The target is coenzyme PQQ synthesis protein D (PqqD) from Methanobacterium.

Target sequence: MNKIYDISSLVVADDVVSCNLDDEVAILNTQSGIYYGLDPIGAKIWNSLQKPCSISDLIELILEEYDVEEERFKTDLLDLVNDLKEKGLVKVNVSN

Starting nanobody, numbered sequentially along the chain: QVQLVESGGGSVQAGGSLRLSCAASGYISSIAVVGWFRQAPGKEREGVAALFIEPGKTYYADSVKGRFTVSLDNAKNTVYLQMNSLKPEDTALYYCAAYLKPPGLDSLAEGKGYWGQGTQVTVSA

Computed backbone of the complex, before any changes:
Amino acid sequence: MNKIYDISSLVVADDVVSCNLDDEVAILNTQSGIYYGLDPIGAKIWNSLQKPCSISDLIELILEEYDVEEERFKTDLLDLVNDLKEKGLVKVNVSN
Amino acid sequence: QVQLVESGGGSVQAGGSLRLSCAASGYISSIAVVGWFRQAPGKEREGVAALFIEPGKTYYADSVKGRFTVSLDNAKNTVYLQMNSLKPEDTALYYCAAYLKPPGLDSLAEGKGYWGQGTQVTVSA
């Protein structure tokens, strides 16, 4: 399967709304009608995705603020991003 | 464990107004979000409005902004959708949904949602 890897930036999808509750975030996908929550680190990532942001930018952001093991975090971040894409919560940022 | 009952639907002429009600009962203290959705025949269901109960943040789809208003009456445990300047394109079965806070602490957790039976809104030209 020849699939173009998503190496460009990511941003919150259209028709997805969210609200911070303390250090967590609540997310409603208005297309699917499915509601999600993110823990504090996930919420930080989500809030950064309100504007286009690359995987490298997200790694740098979290490693600067949190004392997490870098390689484990990279793996967890990729899993989260893939899950967000599968749920229709983020999209690849299209230029312009 | 949470039951939602919509009411207030009916038929109106274009330009008219209706107010939908979504009355909640049961274990309602954990409800974090209430959403209004609609589905016209042959179309996908779409979200039209939502209320995040804390901090009271609202959302409206572009197609209804400025015409629809969501509000909450805590004393009656009822969420309203005020629909003004109705258009034939607003004709649909309208549902409310209530979402509980997610129970998990995983990175992405799906919250439990409850849905009402729907109330019909018909707008004639």
């Amino acid at each position: 399967m020849n699939k173009i890897y998503d190496i460009s930036s990511l941003v919150v999808a259209d028709d997805v709304v969210s609200c911070n509750l303390d250090d967590e975030v609540a997310i409603l996908n208005t297309q699917s009608g499915i509601y999600y929550g993110l823990d504090p680190i996930g919420a930080k990532i989500w809030n950064s995705l309100q504007k286009p942001c690359s995987i490298s930018d997200l790694i740098e952001l979290i490693l600067e603020e949190y004392d997490v093991e870098e390689e484990r975090f990279k793996t967890d971040l990729l899993d989260l991003v893939n899950d967000l894409k599968e749920k229709g919560l983020v999209k690849v940022n299209v230029s312009n | 464990q949470v039951q939602l009952v919509e009411s207030g639907g009916g038929s109106v002429q274009a330009g008219g107004s209706l107010r939908l009600s979504c009355a909640a009962s049961g274990y309602i203290s954990s409800i974090a979000v209430v959403g209004w959705f609609r589905q016209a025949p042959g179309k996908e269901r779409e979200g039209v409005a939502a209320l995040f109960i804390e901090p009271g943040k609202t959302y409206y789809a572009d197609s209804v902004k400025g015409r629809f208003t969501v509000s909450l009456d805590n004393a009656k445990n009822t969420v309203y959708l005020q629909m003004n300047s109705l258009k034939p394109e607003d004709t649909a079965l309208y549902y409310c949904a209530a979402y509980l806070k997610p129970p998990g602490l995983d990175s992405l957790a799906e919250g439990k949602g409850y849905w009402g039976q729907g109330t019909q809104v018909t707008v004639s030209a």

All structures and binding effects here are computed predictions, which only experiments could confirm.

Problem 1. What does P102E, in the binder's CDR3, do to the starting design?

Solution. Predicted binding is essentially unchanged. The proline rests against target Y35, whereas the glutamate only grazes Y35 and E24, and binder F37 loses touch with target L28. The proline's contact seems to matter little, and the starting design stays.

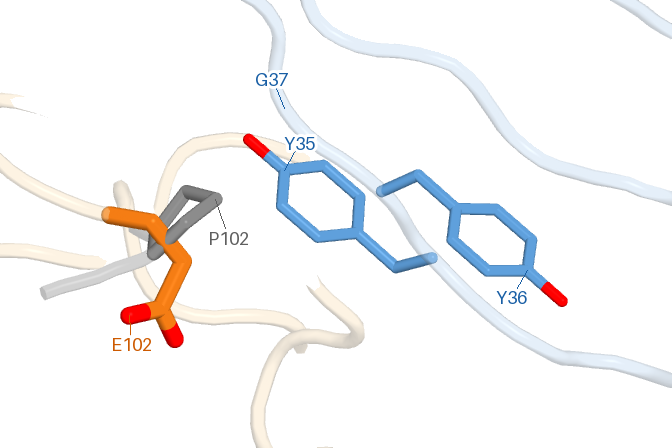
P102E near target Y35, Y36 and G37, with the old side chain in gray, the new one in orange and the target's residues in blue. In every panel, a dashed line is a polar contact in that particular model; the discussion ignores those that don't recur across predictions.

Problem 2. How does A109Y, also in CDR3, compare with the starting design?

Solution. Predicted binding is improved. The backbone hydrogen bond to target G37 remains, and the ring now lies against target Y35 and G37, plausibly covering strand surface that alanine cannot reach. Binder E110 gains a salt bridge to target K87, though binder L108 leaves target D83 and L89. A109Y is carried forward.

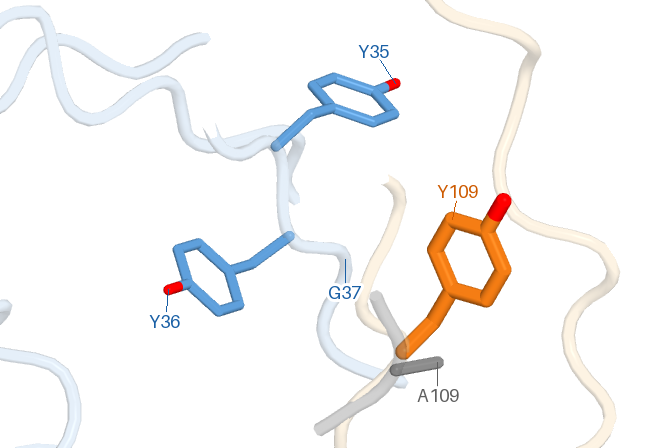
A109Y beside target Y35, Y36 and G37.

Problem 3. With Y109 in place, what follows from reversing a CDR3 charge with D106R?

Solution. This variant is expected to be a weaker binder and is dropped. Arginine might seem suited to the nearby target D39, but like the aspartate it only brushes that residue, forming no salt bridge. Binder L108 regains target D83 while Y109 loses target Y35, so the cost may be indirect.

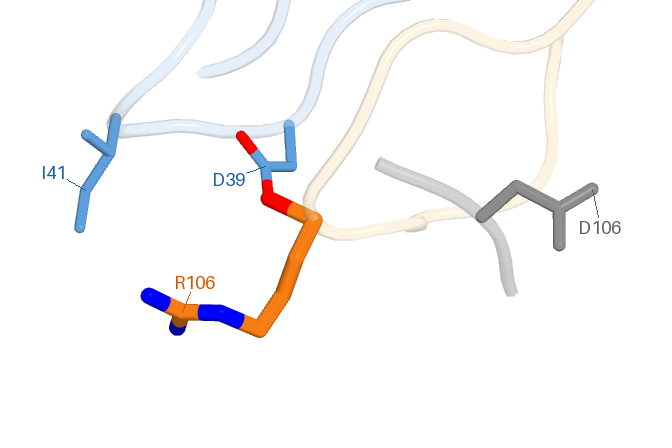
D106R near target D39 and I41, with the old binder laid onto the new pose.

Problem 4. What happens with F52V, in CDR2?

Solution. Predicted binding is sharply reduced, so F52 stays. The phenylalanine covers target V17, S18, C19 and A26, a largely nonpolar patch of strand. Valine is probably too short to do the same, but the variant cannot be placed reliably on the target, so its contacts are unknown.

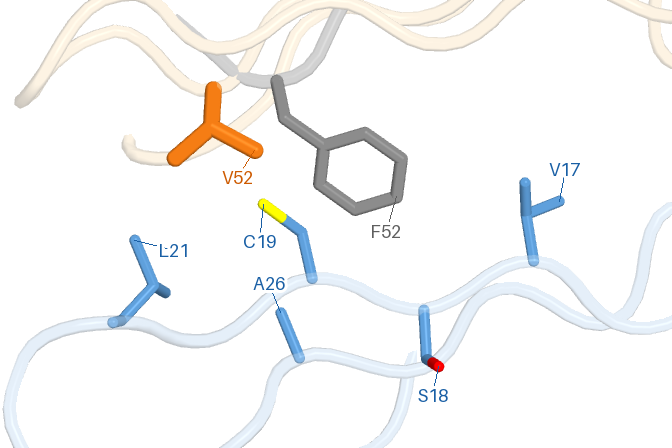
F52V with target V17, S18, C19, L21 and A26.

Problem 5. How does a larger ring, F52W, fare at the same position?

Solution. Predicted binding is reduced, and the change is not kept. Tryptophan still meets target V17, S18 and C19 but misses A26. An aromatic face can evidently occupy this patch, though the bulkier ring appears to fit it less well.

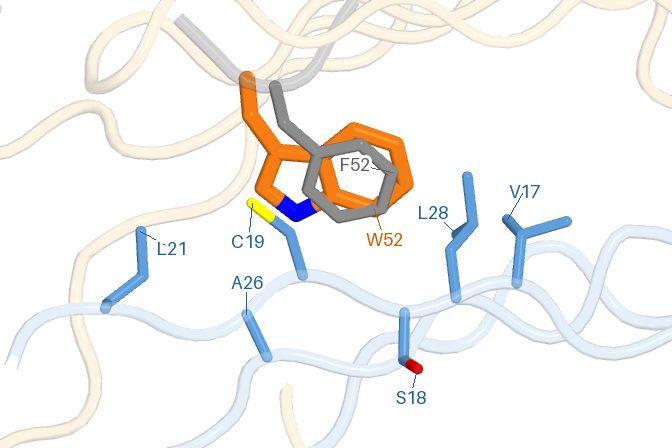
F52W with target V17, S18, C19, L21, A26 and L28.

Problem 6. What is the effect of adding a hydroxyl to the original ring with F52Y?

Solution. A much weaker binder is expected, and F52 again stays. No trustworthy arrangement of the complex emerges. One possibility is that the hydroxyl would crowd the nonpolar patch, or be buried there without a hydrogen-bonding partner.

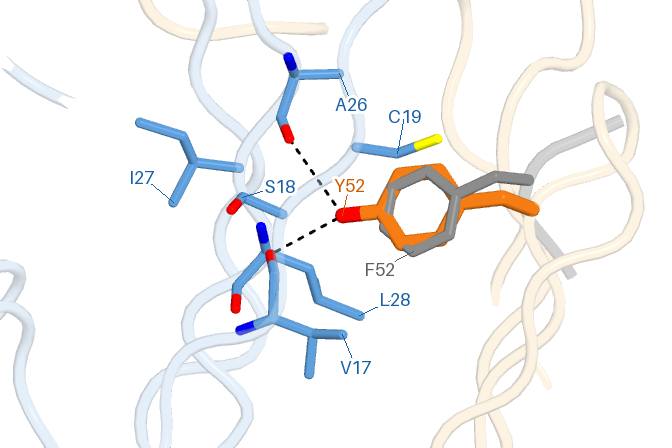
F52Y with target V17, S18, C19, A26, I27 and L28.

Problem 7. What does removing a hydroxyl in CDR3, with Y109F, do?

Solution. It reduces predicted binding, so Y109 is retained. Phenylalanine keeps the backbone hydrogen bond and packing with target G37 but loses Y35, while binder L108 picks up target D83. The hydroxyl may help position the ring, although the contacts do not show how.

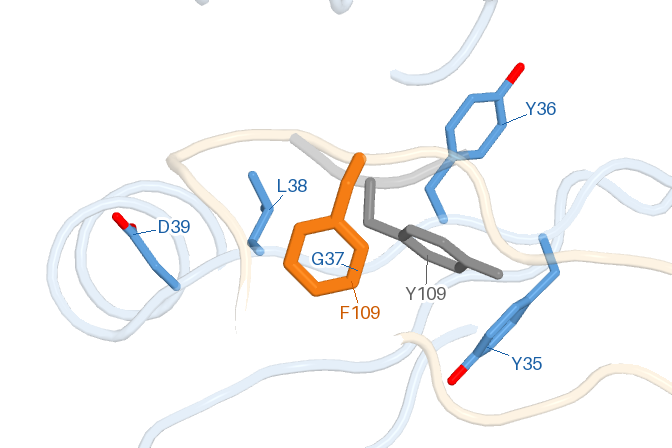
Y109F beside the target stretch from Y35 to D39.

Problem 8. How does Y99M, in CDR3, compare with the best design so far?

Solution. Predicted binding is greatly reduced, and the change is discarded. Y99 lies against target L28, G33 and Y35 and hydrogen-bonds to the G33 backbone. Methionine loses both L28 and that bond, suggesting that the site wants a broad ring with a polar tip. Nearby, binder K101 gains a salt bridge to target E24, while E110 loses its bridge to target K87.

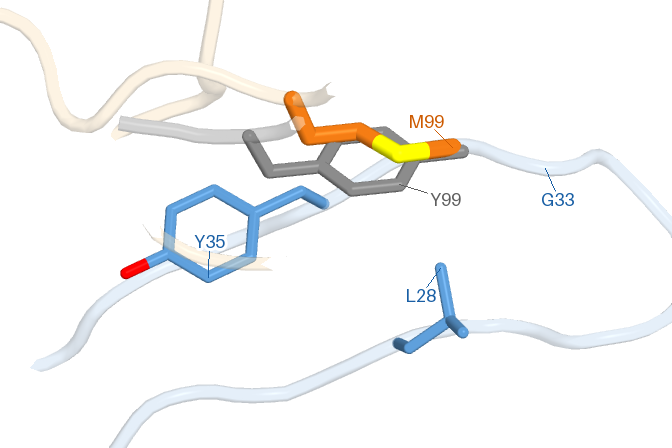
Y99M with target L28, G33 and Y35.

Problem 9. What comes of V33R+Y59S+S107L, a change in each CDR?

Solution. The combination is expected to be a far weaker binder and is set aside. Before it, binder V33 touches target Y35, Y59 covers target V17 and T30, and S107 shares a backbone hydrogen bond with target D39. Afterward the binder's placement is too uncertain to interpret. Added charge, a lost ring or extra bulk could each be responsible, and this round cannot separate them.

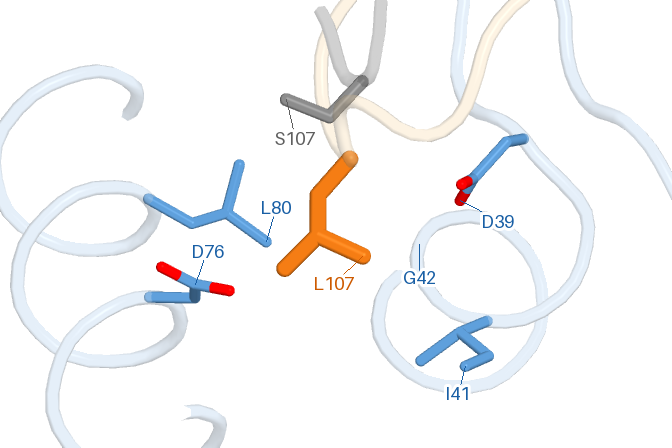
S107L with target D39, I41, G42, D76 and L80.

Problem 10. What if CDR3 receives S107G alone?

Solution. Predicted binding is improved, and S107G joins Y109 in the best design so far. Glycine keeps the backbone pairing with target D39 and adds further hydrogen bonding to it from its own backbone, perhaps because the loop can bend more freely. Binder P102 now reaches target L21, and L108 reaches target D83. The gain comes even though binder P102 and Y109 leave target Y35, the E110 salt bridge disappears, and binder D106 approaches the like-charged D39.

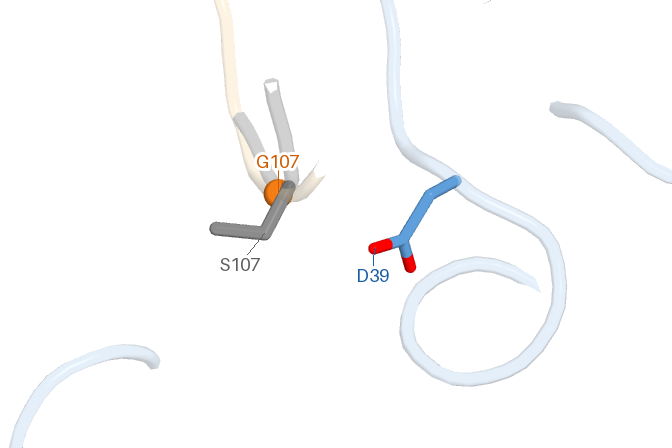
S107G beside target D39.

Problem 11. On this new background, how does F52Q in CDR2 fare?

Solution. Predicted binding is heavily reduced, so F52 remains. Here the ring lies over target V17, S18 and C19, while the glutamine variant has no dependable modelled position. A flexible, polar amide is probably a poor substitute on this patch, consistent with the earlier preference for phenylalanine.

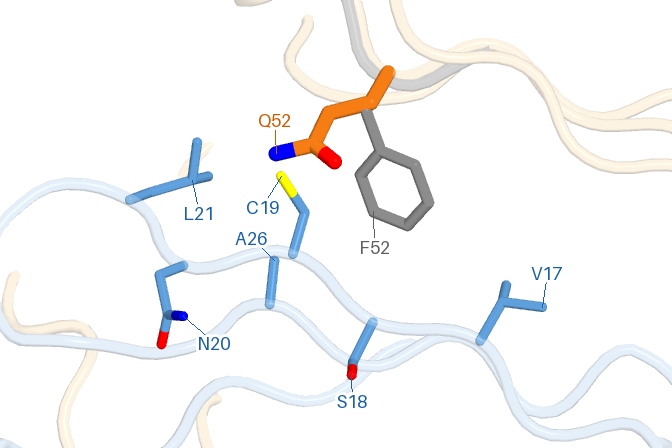
F52Q with target V17 to L21 and A26, the variant laid onto the earlier design's pose.

Problem 12. What is the effect of A32E+K57T+Y109T, in CDR1, CDR2 and CDR3 respectively?

Solution. A stronger binder is expected, and all three changes are carried forward. Where binder A32 only skims target L21 and Y35, E32 presses against both and hydrogen-bonds to Y35. T57 keeps the lysine's contact with target C19 but gives up its hydrogen bond to the S18 backbone. T109 keeps the backbone bond to target G37, losing the tyrosine's packing there and the hydrogen bond it makes to target E24 on this background.

Binder K101 now forms a salt bridge with E24, and binder F52 and P55 reach target A26 and L21 respectively, although a few other CDR3 contacts are lost. The new E32 contacts are an appealing explanation, but no change is tested alone, so the credit belongs to the set.

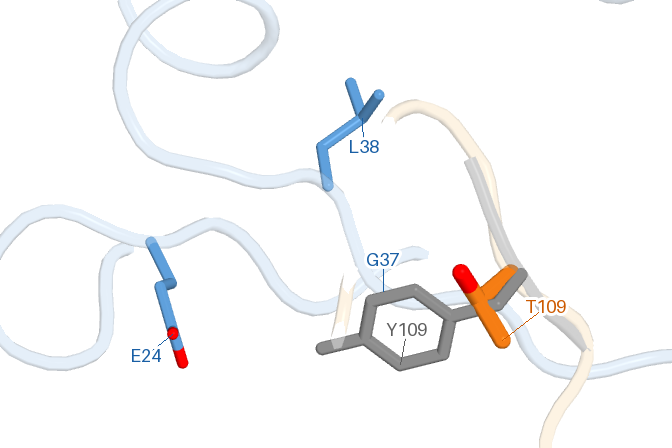
Y109T with target E24, G37 and L38.

Problem 13. How does A50L+P55A in CDR2, together with Y99T in CDR3, perform?

Solution. Predicted binding is reduced, and the set is not kept. L50 makes fuller contact with target L28 than alanine does, but A55 loses target L21, and T99 retains only Y35, giving up L28, G33 and the hydrogen bond. Binder E32 also loses its bond to target Y35. Losing Y99 is a plausible cause given round 8, though the other changes may contribute.

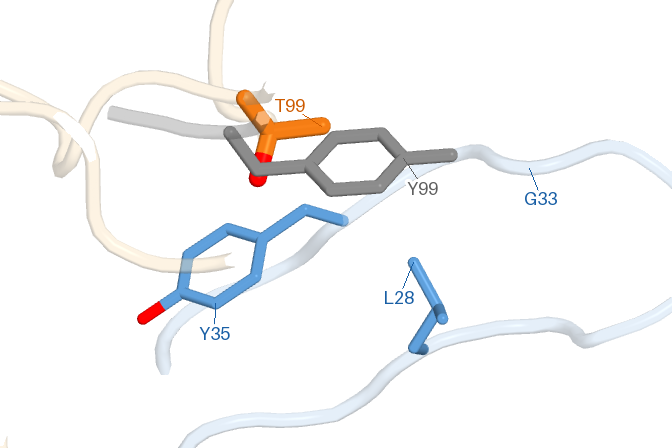
Y99T with target L28, G33 and Y35.

Problem 14. What does Y59F, in CDR2, do to the best design so far?

Solution. Predicted binding is about unchanged, and Y59 stays. The ring keeps target V17 and trades T30 for S18, which suggests that the hydroxyl is dispensable here.

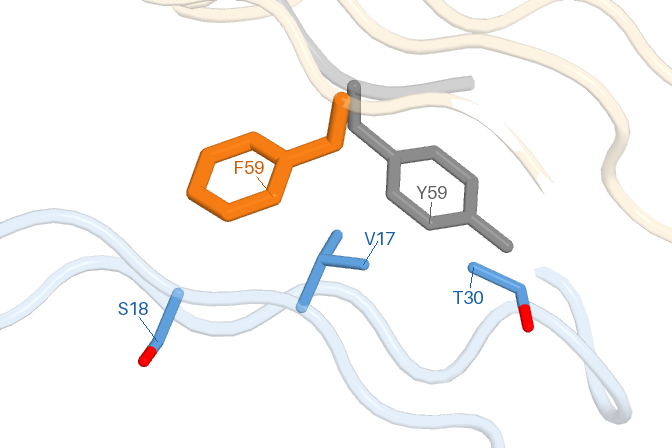
Y59F with target V17, S18 and T30.

Problem 15. What happens when CDR3 gains an acidic side chain through G111D?

Solution. The result is expected to be a much weaker binder and is dropped. The backbone hydrogen bond to target Y35 survives, the aspartate touches that residue, and binder E110 regains its salt bridge to target K87. However, binder L105 leaves target G37 and L38, and framework R45 loses its hydrogen bond to the backbone of target S32. A side chain here may force the loop to shift.

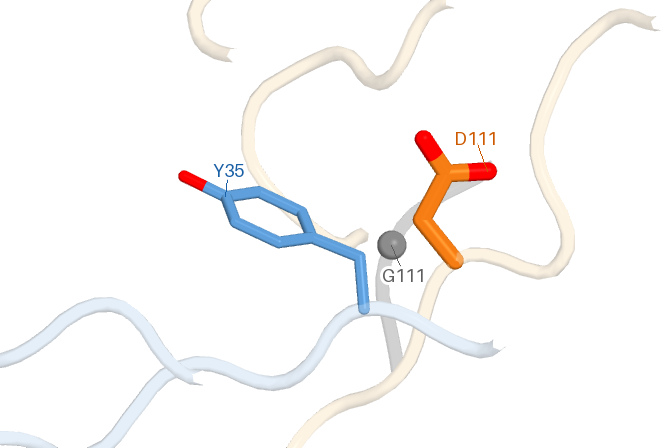
G111D beside target Y35.

Problem 16. How does the opposite charge, G111R, compare with the best design so far?

Solution. Predicted binding is again greatly reduced, so glycine stays. The backbone bond to target Y35 holds and the E110 salt bridge appears, but binder R45 loses target S32 and L105 loses target E24 and G37. Since both charges fare badly, the sign of the charge is unlikely to be the issue.

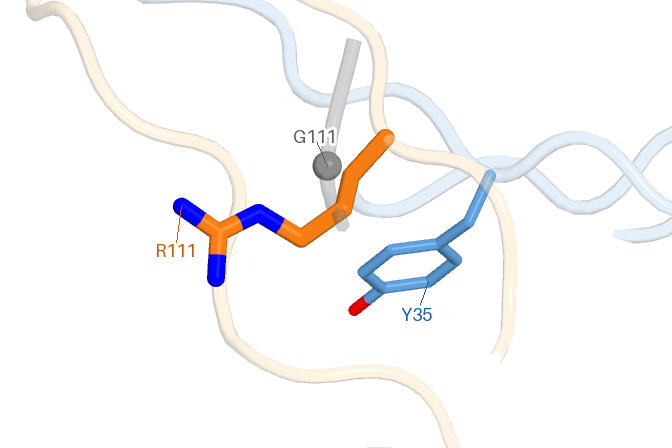
G111R beside target Y35.

Problem 17. What about the neutral G111N?

Solution. Predicted binding is reduced, though less than with either charge, and the change is not kept. Asparagine preserves the backbone bond and touches target Y35, and the E110 salt bridge forms. Yet binder L105 loses target E24 and G37, and T57 loses target C19. Every replacement tried separates L105 from G37, suggesting that glycine permits a loop shape that side chains disturb, with charge adding to the cost.

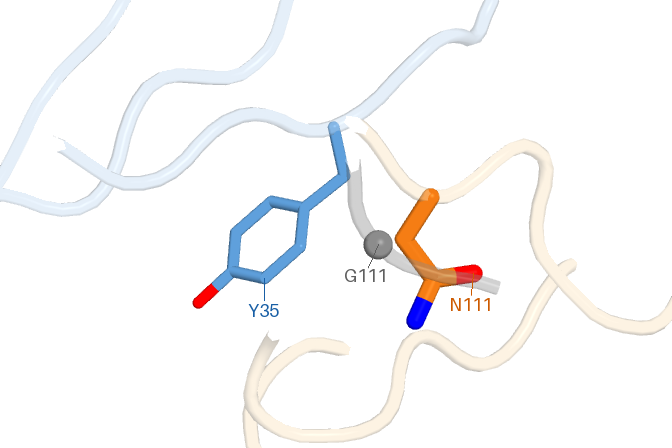
G111N beside target Y35.

The best design overall comes from round 12 and carries A32E+K57T+S107G+Y109T. It is expected to be a much stronger binder than the starting nanobody, and its interface is predicted with confidence.

Final sequence: QVQLVESGGGSVQAGGSLRLSCAASGYISSIEVVGWFRQAPGKEREGVAALFIEPGTTYYADSVKGRFTVSLDNAKNTVYLQMNSLKPEDTALYYCAAYLKPPGLDGLTEGKGYWGQGTQVTVSA

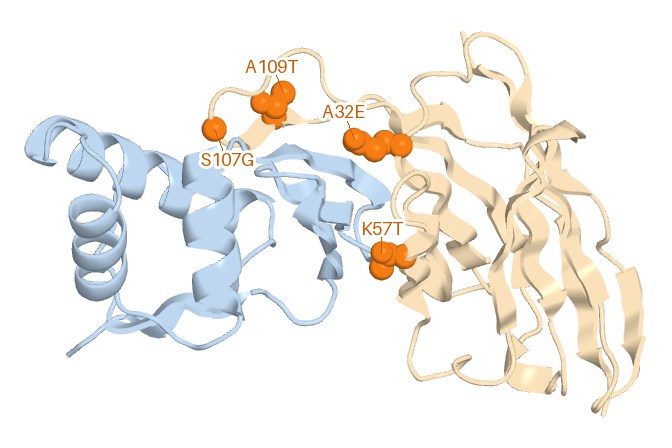
The final complex, with the target in pale blue, the binder in pale orange and the side chains that differ from the start as orange spheres.

The predictions favor a CDR3 that pairs its backbone with the target, through binder positions 107, 109 and 111 against target D39, G37 and Y35. Glycine is preferred at 107 and 111. At 109, tyrosine outperforms alanine and phenylalanine, while threonine serves as part of a combined change. Binder L108, never varied, sits among target Y36, L38, D83, L84 and L89.

On the neighboring surface, the predictions favor phenylalanine at binder position 52, over target V17, S18, C19 and A26, and tyrosine at 99, against target L28, G33 and Y35. Either ring suits position 59. Binder E32 and T57 belong to the best design, but their separate worth is unknown.

The changes to avoid are smaller, bulkier or more polar residues at 52, loss of the tyrosine at 99, arginine at 106 and side chains at 111, especially charged ones. An extra salt bridge is a poor guide on its own, since the one from binder E110 to target K87 appears in several designs with reduced predicted binding and is absent from the best.